The starting design is a nanobody that lays all three CDR loops, and part of its framework, against a DUF424 domain-containing protein.

Target sequence: MFWCKIFSAKGQVVVAICDKNLLGKKIGKNPTIVIRKDFYGGELIDDNKALEMMKRSNICNLMGKNIVNIAIQKKFITKENIIFIDEIPHAQFIK

Starting nanobody: EVQVVESGGGLVQPGGSLRLSCAASGFTFSKYRYQWAWYRQAPGNQHERVAIIYWNGSTYYPDSVKGRFTISRDNAKNTGYLQMNSLKSEDTAVYYCARIVTPLFSPEFHIYWGQGTQVTVSS

The predicted pose of the binder on its target:
């Protein structure tokens, strides 16, 4: 299960998906960042819906090992796209 | 306003090479991620992205051009490049560069498109 929020602007679909347990979590050091509800906190979705949302997106922001692994398996990103904030993987892909 | 200008298109024989360039006027801020991407469109076809270079330097290519096309950039000159080698007639299209600007932690974005440059691969 994942939190997913969709934004549409300027003819682009922006999607933000994070692992369920990450919403509201503070990560990083100097600066500390929050996995914000107003960016990731939309609907709870399953794996199939997450895949559909990644396919629909023009810009997709991913936070967490589970969603990032799905994106790698489905070839939306490679391991080179991944950064780690603390030990939490983050990736963005653009279509 | 950011402006993006392409150059380097033209007519080339199969097996030949071309180098496309894209120059952007504008400013880089530390809280934004800056990408270059190249898209192409042939008559009767949908747009196809042929290369992207992400803010961290990672690159992605579809199978149709992998091994033949190389995207690169010069951040000091605010310029992106597409080296196209081993060109085939199927590569004939209008090529568009895009300067894509995304912040690290918000859904904001900006996309600045070039005007398009024709690449024709023909005997």

Numbering runs sequentially along each chain, without an antibody scheme. CDR1 meets target His90, Gln92 and Ile94, CDR2 lies by Glu80, Asn81 and Ile94, and CDR3 covers a largely hydrophobic surface including Phe7, Val14, Phe39 and Ile59. All structures and binding effects here are computed, not measured.

## Y60D/L104H/P107S

Binder Pro107 rests on target Phe7 and Phe39, while Tyr60 and Leu104 graze the target. What does Y60D/L104H/P107S do?

Predicted binding is reduced. The pose shifts, and Ser107 leaves both phenylalanines for hydrogen bonds with target Val34, Tyr40 and Asn61. These may not repay the lost hydrophobic contact, though any of the replacements could contribute.

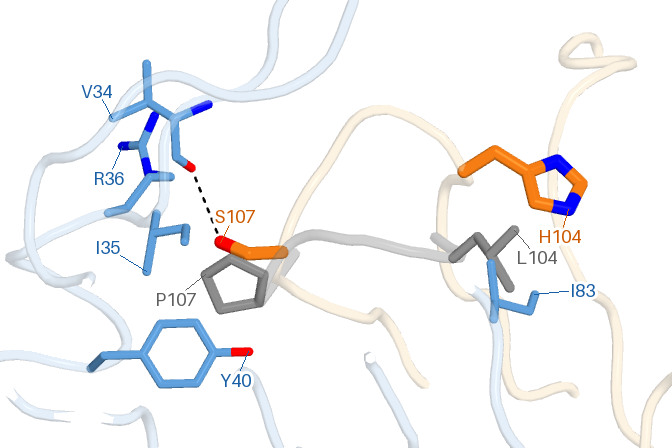
P107S and L104H near target Val34, Tyr40 and Ile83, with the old binder laid onto the new pose, old side chains gray, new ones orange and target residues blue. Here and below, any dashes link polar atoms that lie close in one sampled model; the text goes by what most predictions agree on, which may be fewer bonds.

## R33K/S58A

Binder Arg33 hydrogen-bonds to target His90 and touches Gln92, and Ser58 bonds to target Asn81 and touches Glu80. How does R33K/S58A fare?

It scores below the starting design. Lys33 bonds to target Gln92 instead, and Ala58 only brushes Glu80. Their separate effects are unknown.

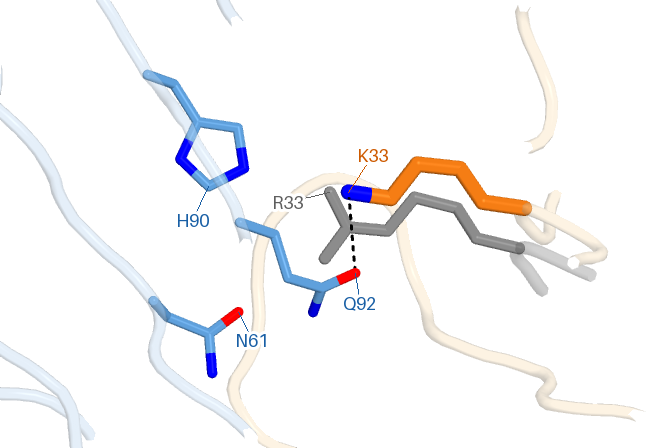
R33K beside target Asn61, His90 and Gln92.

## N56T/S58A/Y60Q

Binder Asn56 bonds to the target's Glu80 backbone, Ser58 bonds to its Asn81, and Tyr60 grazes its Lys75. What follows from N56T/S58A/Y60Q?

This mutant is a better predicted binder and becomes the working design. Thr56 keeps the backbone bond, Thr56 and Ala58 both sit against target Asn81, and Gln60 bonds to the backbone of target Phe76. Together they probably fit CDR2 more closely to the target.

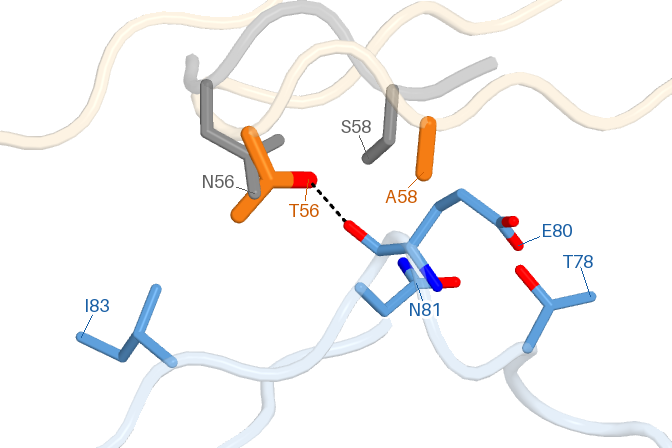
N56T and S58A near target Glu80 and Asn81.

## A58S/F109Y

Binder Ala58 touches target Glu80 and Asn81, while Phe109 nestles among target Ala9, Lys10, Gln12, Val14 and Ile59. What happens when A58S/F109Y adds a hydroxyl to each?

The pair is predicted to diminish binding. Tyr109 bonds to the backbone of target Ala9 but loses Lys10, and Ser58 keeps the same neighbours. One or both sites may prefer a nonpolar side chain.

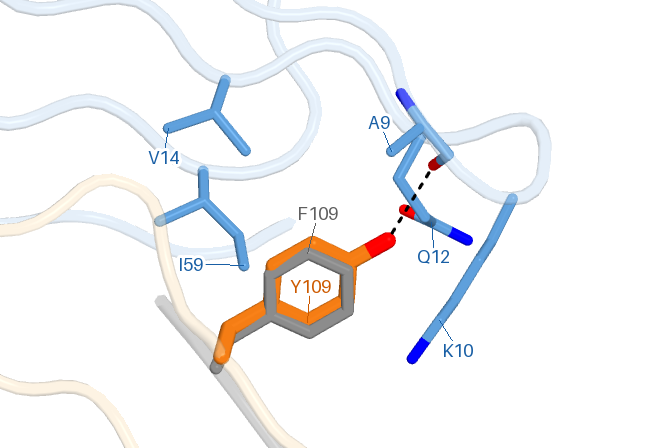
F109Y among target Ala9, Lys10, Gln12, Val14 and Ile59.

## A58S

With binder Ala58 still against target Glu80 and Asn81, what does A58S do alone?

It scores below the working design. Serine trades packing on target Asn81 for a hydrogen bond, and binder Arg33 loses its packing on target Gln92. Alanine is favored in this setting, perhaps because the bond does not repay stripping water from the hydroxyl.

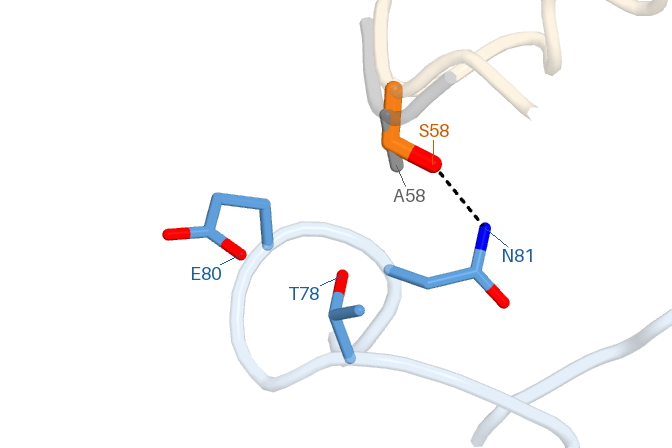
A58S beside target Thr78, Glu80 and Asn81.

## Q35N/W55Y

Binder Gln35 touches target Ile94, and Trp55 leans on target Ile83. How do the smaller side chains of Q35N/W55Y fare?

Predicted binding is improved, and both replacements are kept. Asn35 still reaches Ile94, while Tyr55 only grazes the target. Binder Arg33 loses contacts, but Leu104 gains target His90 and the Phe105 backbone bonds to target Arg36. Less bulk may let CDR3 settle, though neither replacement can be credited alone.

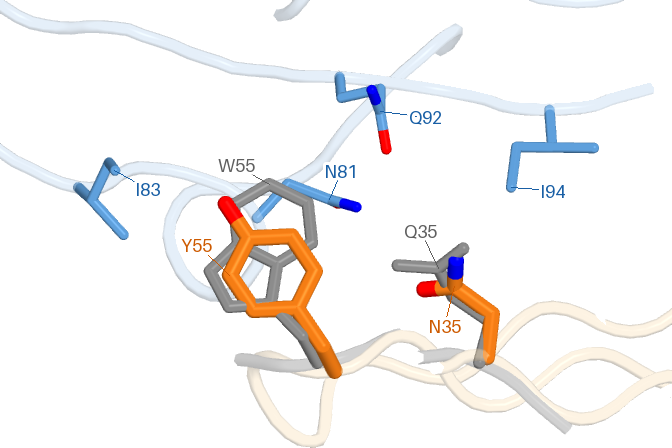
Q35N and W55Y near target Ile83, Gln92 and Ile94.

## V101A

Binder Val101 has no lasting contact with the target. What does trimming it with V101A do?

The mutant is a far poorer predicted binder. Its backbone at 101 bonds to target Gln92, but the pose shifts and contacts with target Phe76, Asn81 and Ile59 are lost. Valine may brace CDR3 from within.

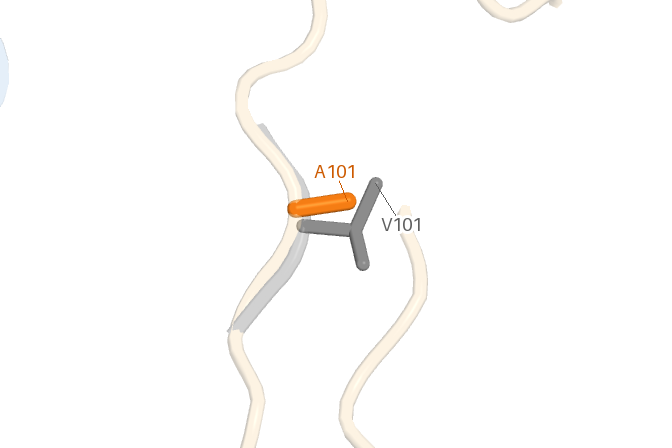
V101A, with the old binder laid onto the new pose.

## I111S

Binder Ile111 lightly touches target Gln12. What is the effect of I111S?

Predicted binding is greatly reduced. Ser111 makes no lasting target contact, and binder Phe105 loses target Ile85. Such small changes hardly explain the drop, so isoleucine may also support the loop.

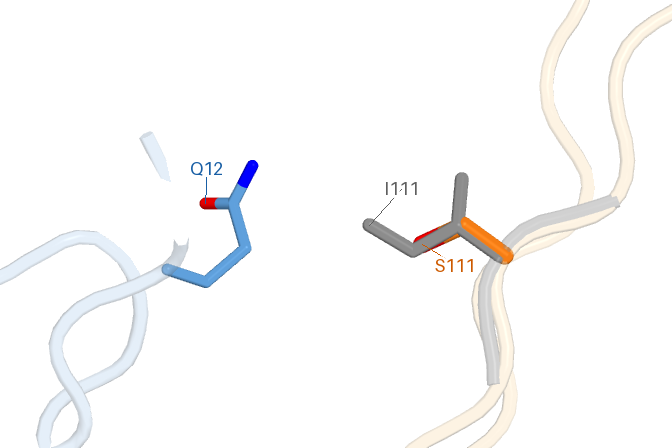
I111S beside target Gln12.

## P103K

Binder Pro103 skims target Asn61 and Gln92. What comes of P103K, which swaps a rigid ring for a flexible, charged chain?

It is predicted to boost binding and joins the working design. Lys103 only brushes Gln92, with no salt bridge evident, while binder Phe105 takes over from Leu104 against target His90. The benefit may come from a freer loop backbone.

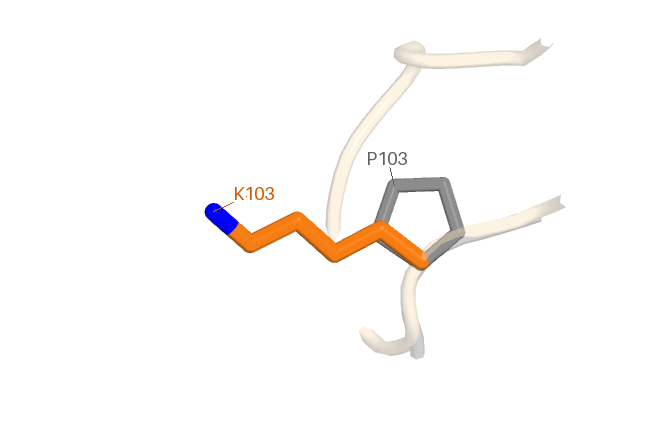
The P103K replacement in the binder.

## T102L/S106Q/P107L

Binder Thr102 touches target Ile59 and bonds to Gln92. Ser106 grazes target Phe39, and Pro107 rests on that ring and on Phe7. How does T102L/S106Q/P107L compare?

It scores below the working design. Leu102 adds target Ile94 and Leu107 adds target Val14, but threonine's hydrogen bond is gone. Extra hydrophobic contact may not make up for that bond or for proline's stiffness.

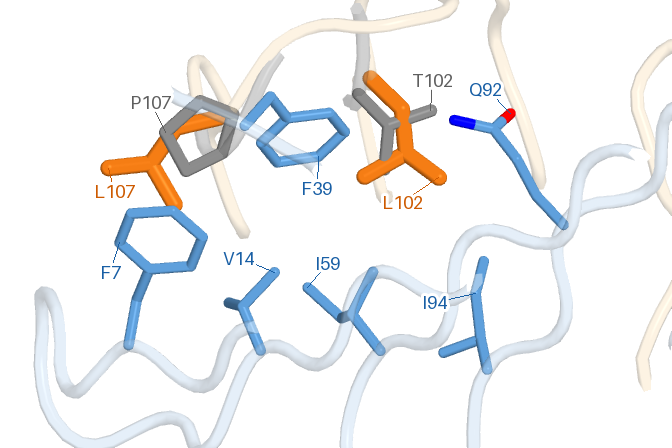
T102L and P107L with target Phe7, Val14, Phe39, Ile59, Gln92 and Ile94.

## I52V/Y54D/T102V

Binder Ile52 and Tyr54 press on target Ile94, with the tyrosine also bonding to its backbone and covering Asn81 and Phe93. Binder Thr102 bonds to target Gln92. What does I52V/Y54D/T102V do?

It is predicted to diminish binding sharply. Val52 scarcely reaches Ile94, Asp54 holds only a bond to Asn81, and Val102 lacks the hydroxyl for Gln92. A weaker grip on this target strand is the likely cause.

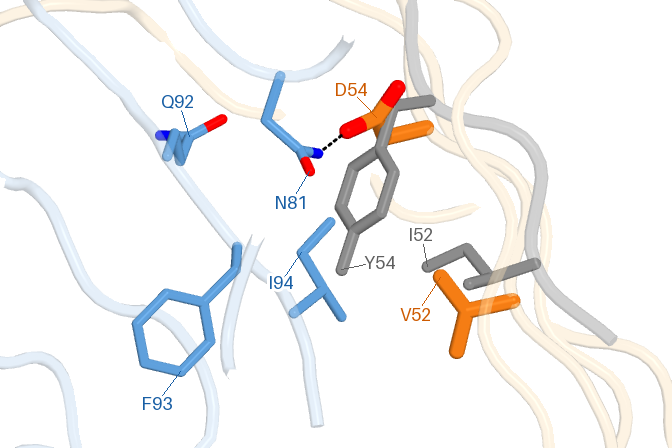
Y54D and I52V near target Asn81, Phe93 and Ile94.

## Q60N

Binder Gln60 bonds to the backbone of target Phe76. Does shortening it with Q60N matter?

Predicted binding is essentially unchanged, and Gln60 stays. Asn60 loses the bond and merely grazes target Lys75, suggesting that this bond contributes little.

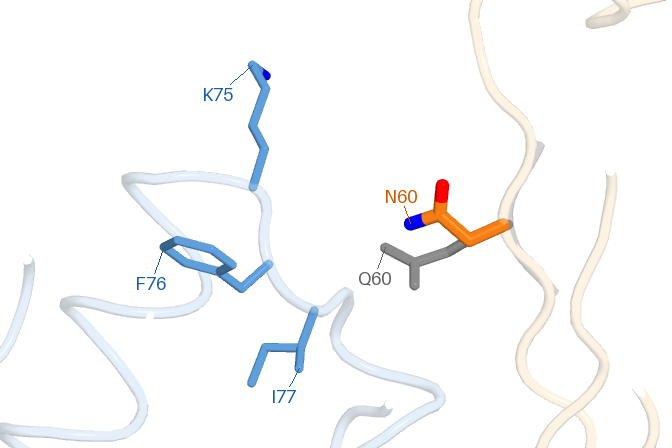
Q60N beside target Lys75, Phe76 and Ile77.

## F105L/P107L

Binder Phe105 spans target Ile33, Met63, Ile85 and His90, and Pro107 lies on target Phe7 and Phe39. How does F105L/P107L fare?

The mutant is a poorer predicted binder. Leu105 keeps Ile33 and gains target Tyr40 but gives up Met63, Ile85 and His90, while Leu107 adds target Val14. The broad ring probably fills its site better, although losing proline could also matter.

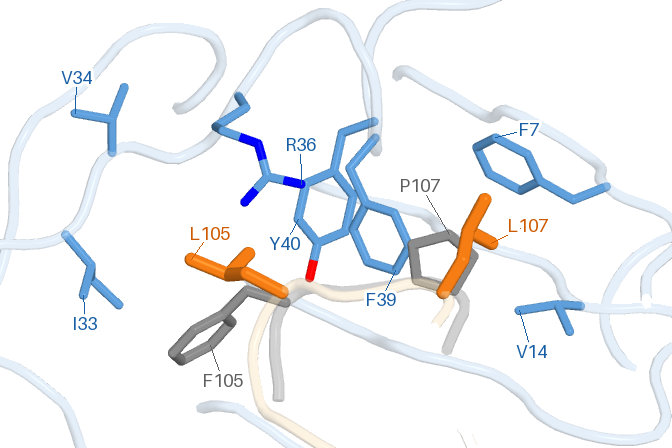
F105L and P107L with target Phe7, Val14, Ile33, Phe39 and Tyr40.

## T56Y

Binder Thr56 bonds to the target's Glu80 backbone and touches its Asn81. What happens when T56Y puts a ring there?

The mutant scores far below the working design. Tyr56 bonds to target Asn81 and the Gln92 backbone, but the Glu80 bond disappears and binder Tyr54 loses Asn81. The bulky ring may crowd a well-fitted loop.

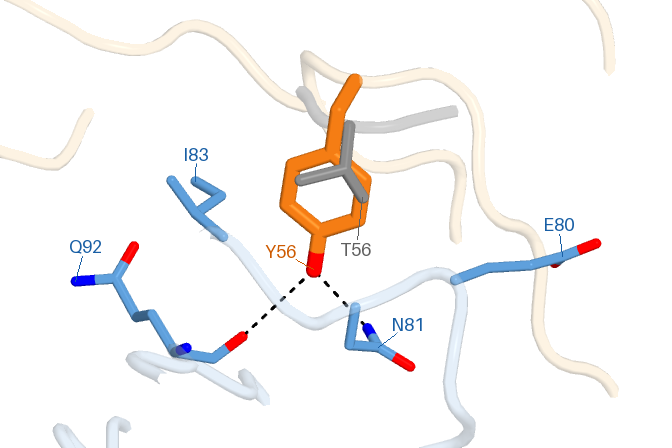
T56Y among target Glu80, Asn81, Ile83 and Gln92.

## H110Q

Binder His110 just reaches target Lys10. What does H110Q change?

It scores about level with the working design, which keeps His110. Glutamine makes the same glancing contact, so this side chain probably adds little to the interface.

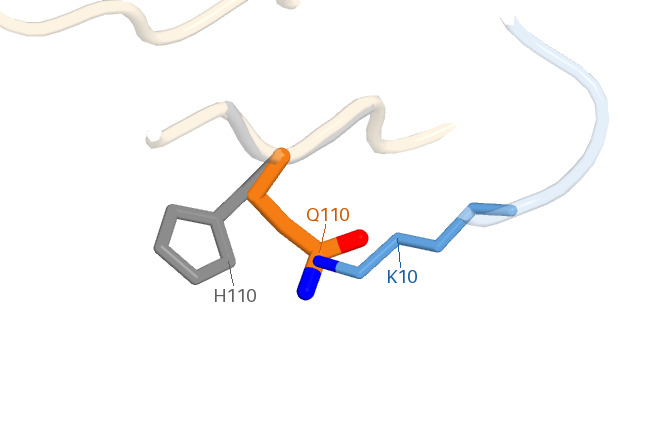
H110Q beside target Lys10.

## Y54N/Y55I/Q60Y

Binder Tyr54 covers target Asn81, Phe93 and Ile94, Tyr55 skims the target, and Gln60 bonds to the target's Phe76 backbone. What results from Y54N/Y55I/Q60Y?

Predicted binding is greatly reduced. Tyr60 preserves the Phe76 bond, but Asn54 hardly reaches its neighbours and Ile55 has no lasting contact. Binder Arg49 and Thr56 lose their bonds to target Ile94 and Glu80. Removing Tyr54 is a plausible cause, though it is never replaced alone.

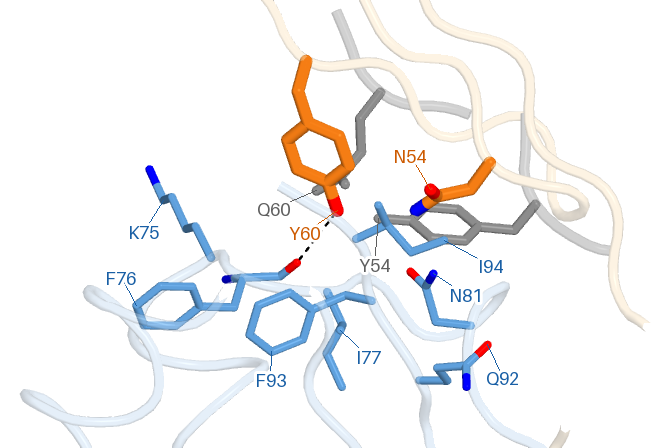
Y54N and Q60Y near target Phe76, Asn81, Phe93 and Ile94.

## What this target wants

The best design carries Q35N/W55Y/N56T/S58A/Y60Q/P103K. It is a far better predicted binder than the start, with a confidently modelled interface.

Its sequence: EVQVVESGGGLVQPGGSLRLSCAASGFTFSKYRYNWAWYRQAPGNQHERVAIIYYTGATQYPDSVKGRFTISRDNAKNTGYLQMNSLKSEDTAVYYCARIVTKLFSPEFHIYWGQGTQVTVSS

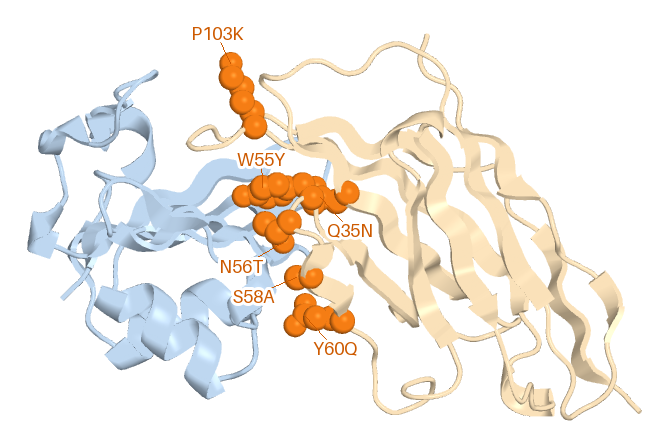
The final complex, with the target pale blue, the binder pale orange and side chains that differ from the start as orange spheres.

The predictions favor a firm hold on the target strand from Gln92 to Ile94. Binder Ile52 and Ile100 supply hydrophobic packing, Tyr54 and Thr102 combine packing with hydrogen bonds, and Arg49 bonds to the backbone. Against target Glu80 and Asn81, they favor compact side chains, threonine at 56 and alanine at 58. On the target's hydrophobic surface they favor the nonpolar rings of binder Phe105, Pro107 and Phe109, although these are only changed in combinations.

Loop shape also appears to count, with lysine preferred to proline at binder position 103. The predictions argue against shrinking Val101 or Ile111, placing tyrosine at 56, or trading close packing for a new hydrogen bond.